Changing a nanobody against an SCP2 domain-containing protein

The target was an SCP2 domain-containing protein from Desulfuromonadia, possibly a single domain of a longer chain. Its binding site spanned helices, strands and loops, and mixed hydrophobic with polar and charged side chains.

Target sequence: MVEKIFATLEQHYQPGCVNEPVTFYFSIGAVKRTVFLQKDACRVELGRTVAEADCVCKMEENFFLKIWNDGYRPGLKDFLSGAIKSNDPQRLKLFLAAFGKGE

Starting binder, a 118-residue nanobody: EVQLVESGGGLVQAGGSLRLSCAASGSIYRNTVRRWYRQAPGKQRELVASIGSRGFTIYVDSVKGRFTISRDNAENTLYLQMNSLKPEDTAVYYCWDLPFDEEFPEYWGQGTQVTVSS

Residues are numbered sequentially along each chain, not by an antibody scheme. Nothing was measured in a laboratory: every structure and outcome was computed. Each mutant was made from, and compared with, the best design so far, called the incumbent.

1. The CDR3 change F100->M in the binder was predicted to strengthen binding greatly. Phenylalanine had rested against target V56, K85, S86 and N87; methionine kept all but K85, though it gave up a backbone hydrogen bond to target R48. Binder D101 gained a salt bridge with R48. A slimmer, flexible side chain may have fitted this largely polar surface more easily. The mutant became the incumbent.

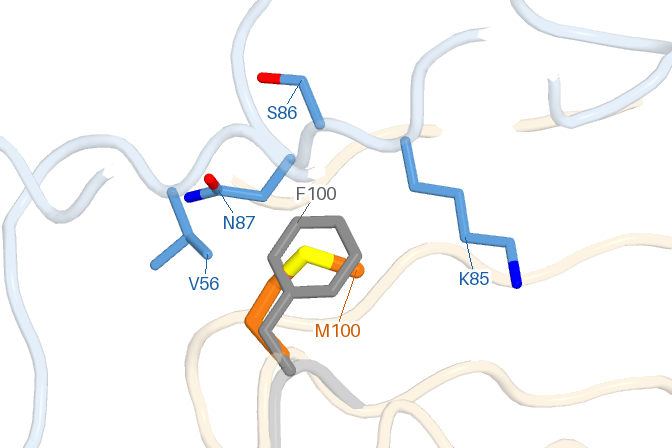
F100->M beside target V56, K85, S86 and N87, with the old side chain gray, the new one orange and target residues blue. These views use one predicted model apiece and draw its polar contacts as dashes; a bond that most other predictions lack is treated as absent in the text.

2. Introduced into the binder, R30->S + I58->V gave an improved predicted affinity. In CDR1, serine hydrogen-bonded to target E52, which arginine had held through its backbone. In CDR2, the smaller valine met target L80 where isoleucine had met L76. Salt bridges to target D88 and R48 were lost, so the contacts offered no simple explanation, and neither change could be credited alone. Both were carried forward.

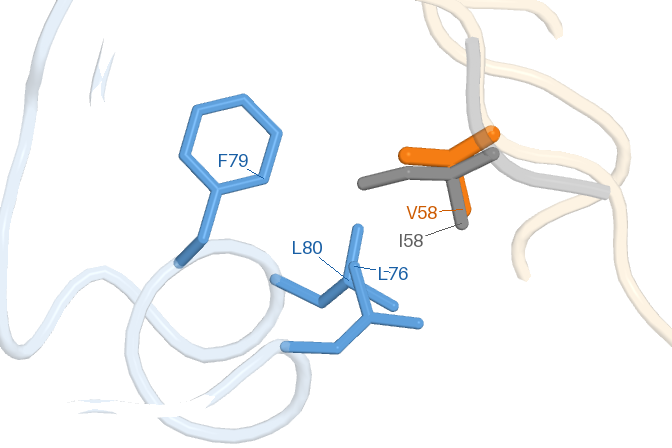
I58->V beside target L76, F79 and L80.

3. With T32->N + M100->F, the binder was predicted to bind far less tightly. Neither residue at CDR1 position 32 made lasting contact with the target. The restored phenylalanine touched target K85 again, while binder E102 lost its salt bridge to target K32. The result agreed with the earlier preference for methionine, although T32->N may have contributed. The incumbent stayed.

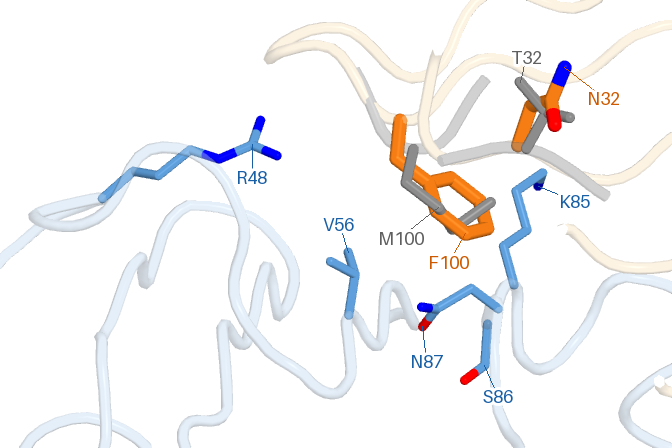
T32->N + M100->F with target R48, V56, K85, S86 and N87.

4. Relative to the incumbent, G52->F made the nanobody a far better predicted binder. This CDR2 glycine had only grazed target N87, whereas the new ring lay against target F79, N87 and P89. Next door, binder S53 gained a hydrogen bond to the N87 backbone. The ring probably filled vacant space, with phenylalanine and proline as good nonpolar partners. This mutant became the incumbent.

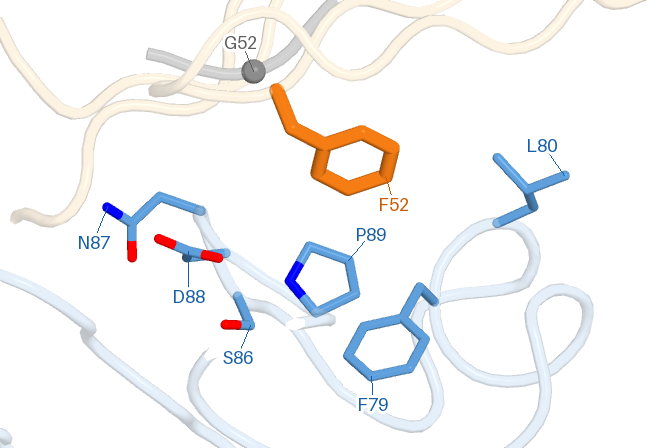
G52->F amid target F79, L80, S86, N87, D88 and P89.

5. For F52->N, the prediction was a large impairment. Asparagine hydrogen-bonded to the backbone of target N87 but left F79 and P89, and binder R35 lost its hold on target F79 and L80. A small polar group apparently could not replace the buried ring, and the change was dropped.

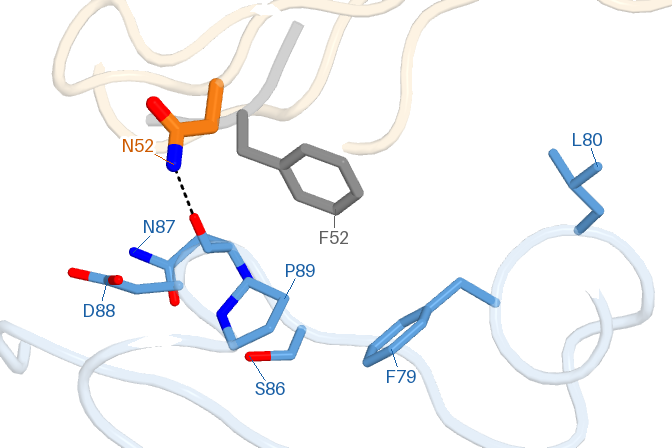
F52->N amid target F79, L80, S86, N87, D88 and P89.

6. The CDR2 change F52->K in the binder greatly weakened predicted binding. Lysine still reached target N87 and P89 but missed F79, and binder S53 lost its hydrogen bonds to the N87 backbone. Length alone seemed insufficient, and a charge probably suited this nonpolar spot poorly. F52 stayed.

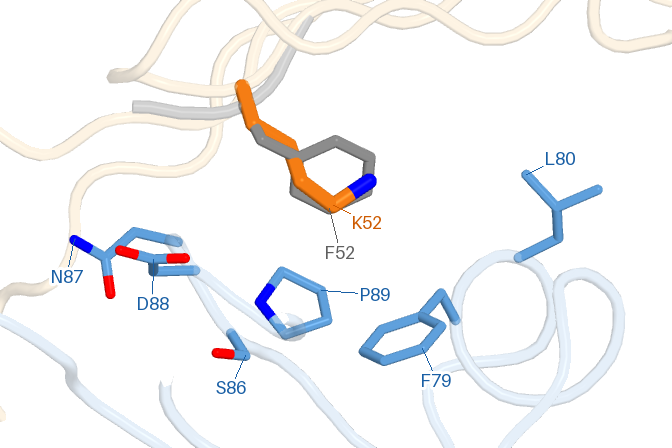
F52->K amid target F79, L80, S86, N87, D88 and P89.

7. Introduced into CDR1, R35->K compromised the predicted affinity. Arginine had hydrogen-bonded to the backbones of target F79 and L80 while leaning on L80; lysine kept only the L80 hydrogen bond. Since the charge was unchanged, the likely difference was arginine's broad guanidinium group, which can bridge neighbouring carbonyls. Arginine was retained.

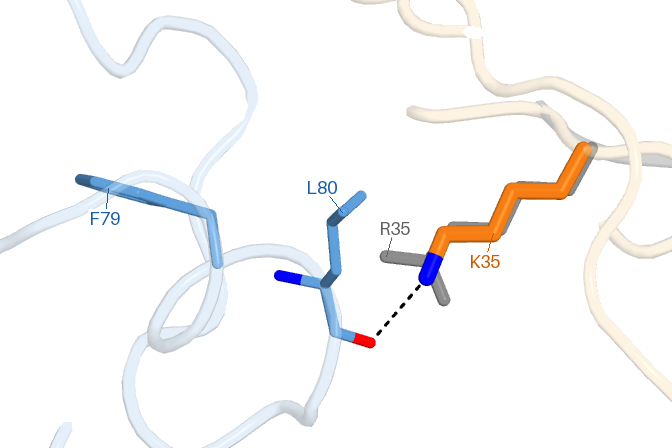
R35->K beside target F79 and L80.

8. With L98->D, the modelled binder appeared to hold the target far less tightly. This CDR3 leucine had lain against target K85, and aspartate formed a salt bridge with it instead. However, binder R35 let go of target L80, and binder F52 of target F79. An exposed ion pair competes with water and perhaps could not repay that lost packing. Leucine stayed.

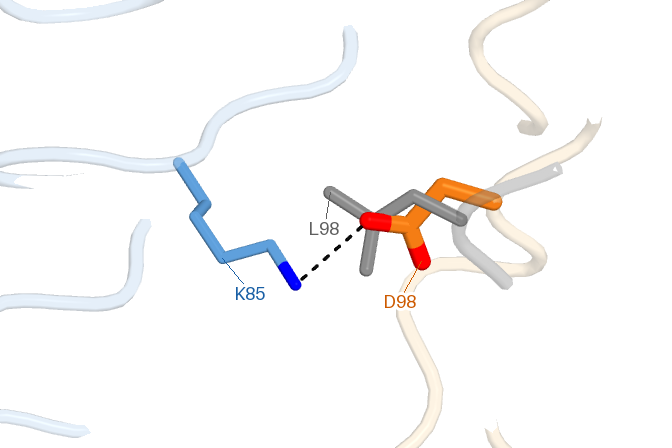
L98->D beside target K85.

9. Relative to the incumbent, D101->P made a poorer predicted binder. Both residues at this CDR3 position merely brushed target R48, so the contacts did not explain the result. Proline may have constrained the loop, or the negative charge near R48 may have been missed. The change was discarded.

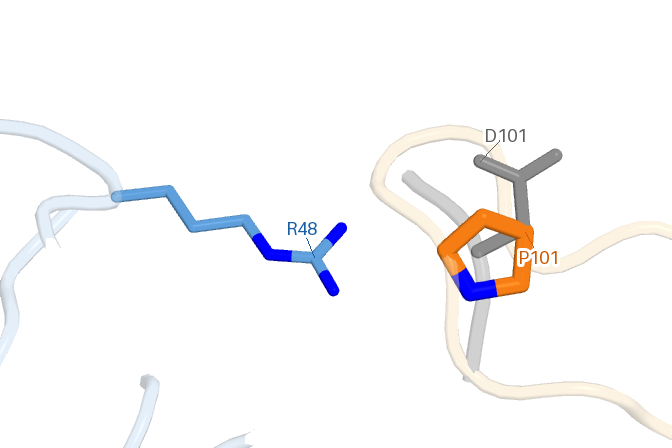
D101->P near target R48.

10. For Y29->W, the prediction was a probable wash. The CDR1 tyrosine had hardly reached target R48 and E52, while the larger tryptophan settled against both. Extra contact with these flexible, charged side chains apparently added little, and the incumbent stood.

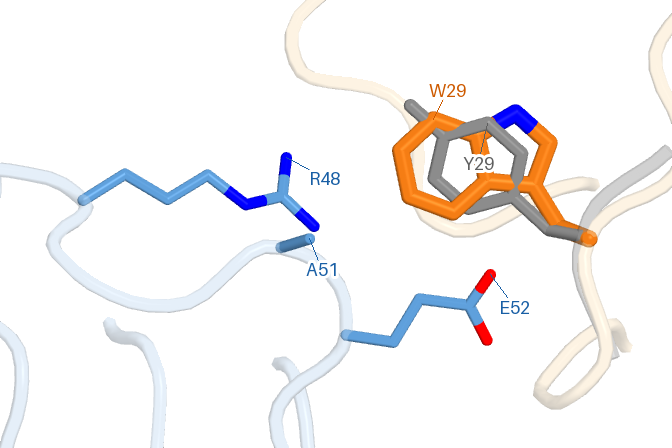
Y29->W near target R48, A51 and E52.

11. The CDR2 change F52->M in the binder was predicted to weaken binding greatly. Methionine kept target P89 but lost F79 and N87, and binder R35 slipped from target L80. Hydrophobicity alone was thus not enough; together with the glycine, asparagine and lysine versions, this suggested a need for a broad, flat ring. F52 remained.

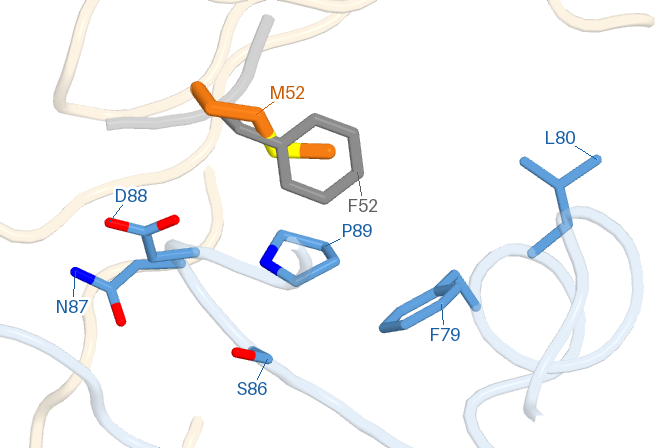
F52->M amid target F79, L80, S86, N87, D88 and P89.

12. Introduced into CDR3, F104->G lowered the predicted affinity. The ring had covered target S27, V56, K58 and K85, whereas glycine made no persistent contact. Binder M100 shifted its backbone hydrogen bond from target R48 to K58, and binder F52 lost target F79. Removing the ring probably cost both packing and loop positioning, and the mutant was set aside.

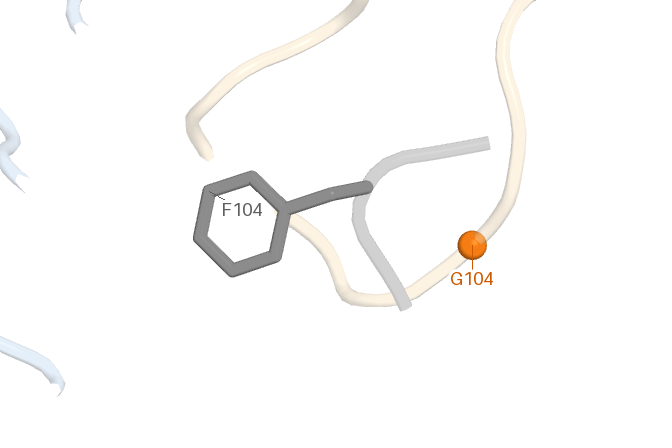
F104->G, with the old binder laid onto the new pose and no target residue close enough to draw.

13. With Y29->L, the binder was predicted to bind about as tightly as before. Tyrosine had skimmed target R48 and E52, and leucine skimmed only E52. With so little contact to lose, the aromatic ring seemed dispensable. The incumbent was unchanged.

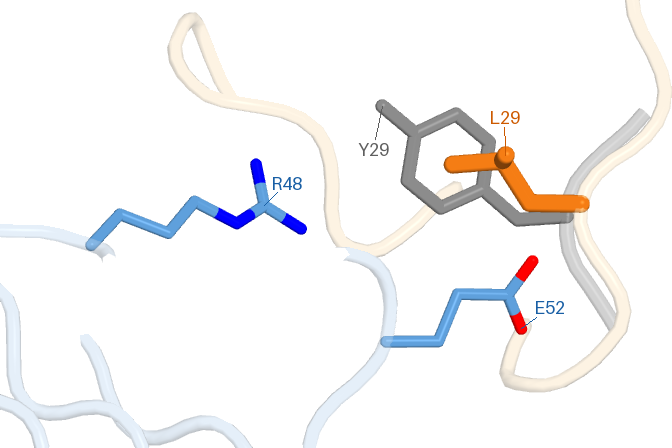
Y29->L near target R48 and E52.

14. Relative to the incumbent, S50->R + F56->L made a far poorer predicted binder. In CDR2, serine had been just within reach of target L80, and arginine was similarly marginal at L76; leucine lost phenylalanine's faint contact with target L76. More strikingly, binder R35 detached from target F79 and L80. The new arginine may have crowded or repelled R35, but the two changes were not separated. Neither was kept.

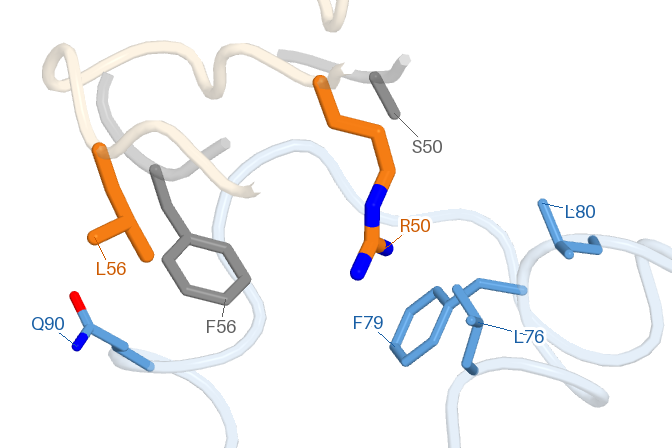
S50->R + F56->L near target L76, F79, L80 and Q90.

15. For V58->Q, the prediction was an impairment. In the incumbent, this CDR2 valine now sat against target L76. Glutamine did too, but binder R35 lost its hydrogen bond and packing with target L80. A longer, polar side chain probably suited this leucine patch less well, so valine stayed.

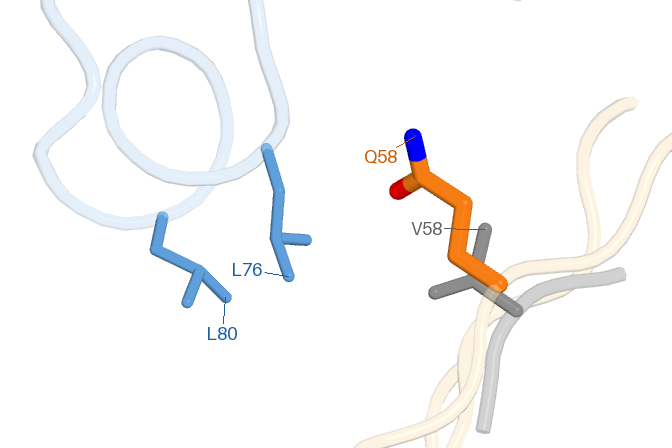
V58->Q beside target L76 and L80.

16. The CDR1 change Y29->F in the binder left predicted binding about as it was. Without the hydroxyl, the ring no longer approached target R48 and only grazed E52. As with tryptophan and leucine, the position behaved like a tolerant edge of the interface. Tyrosine was kept.

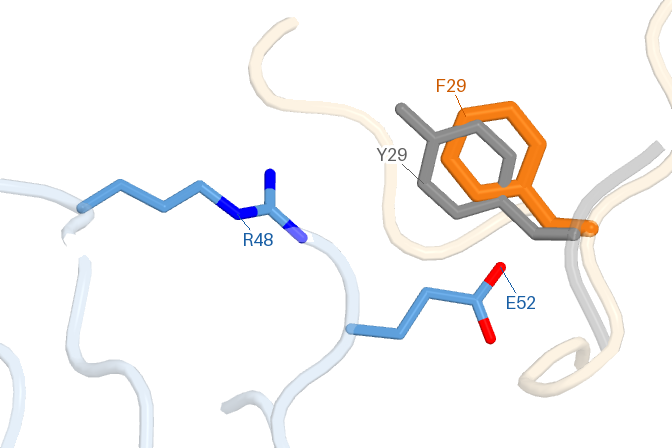
Y29->F near target R48 and E52.

17. Introduced into CDR1, S30->K roughly conserved the predicted affinity. Serine's hydrogen bond to target E52 gave way to one from the lysine backbone, and binder N31 also engaged E52. No salt bridge appeared despite the opposite charges, and the exchange seemed about even. The incumbent stood.

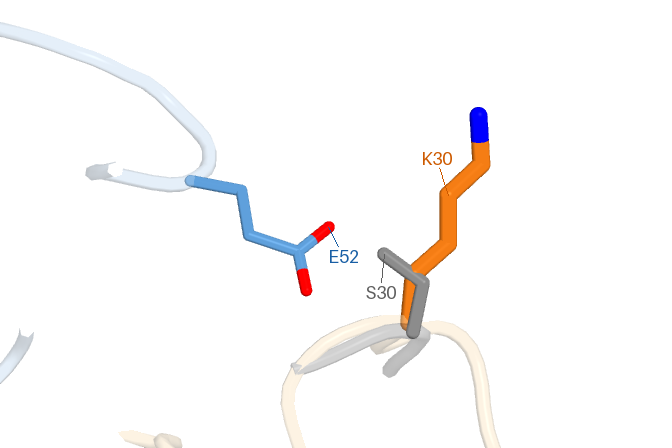
S30->K beside target E52.

The best design was mutant 4, carrying R30->S + G52->F + I58->V + F100->M. It was predicted to bind far better than the starting nanobody, with a confidently modelled interface.

Final sequence: EVQLVESGGGLVQAGGSLRLSCAASGSIYSNTVRRWYRQAPGKQRELVASIFSRGFTVYVDSVKGRFTISRDNAENTLYLQMNSLKPEDTAVYYCWDLPMDEEFPEYWGQGTQVTVSS

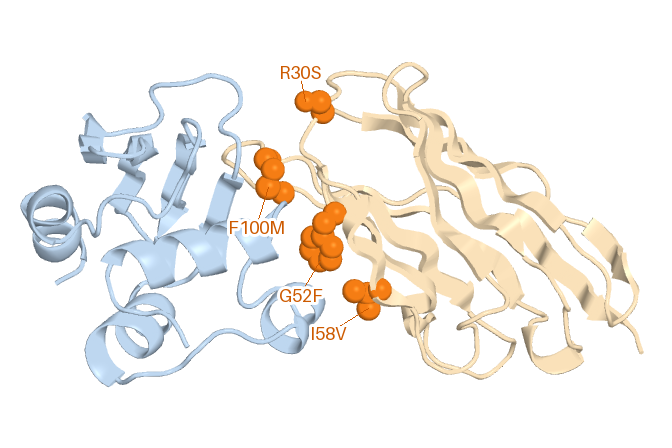
The final complex, with the target pale blue, the binder pale orange and side chains that differ from the start as orange spheres.

The predictions favored a binder that gripped the target around F79, L80, N87 and P89. That meant phenylalanine at binder position 52, arginine at 35 to bond with the target backbone, and a compact hydrophobe such as valine at 58, beside target L76. Binder S53 added hydrogen bonds to target N87, though it was never varied.

In CDR3, they favored methionine over phenylalanine at 100, leucine at 98 against target K85, aspartate over proline at 101, and a ring at 104 over the target's strands. Binder positions 29 and 30 tolerated the alternatives tried. The things to avoid were small, charged or flexible replacements for binder F52, trading packing at 98 for a salt bridge, and loosening binder R35 from target F79 and L80, a recurring feature of the mutants predicted to bind less well.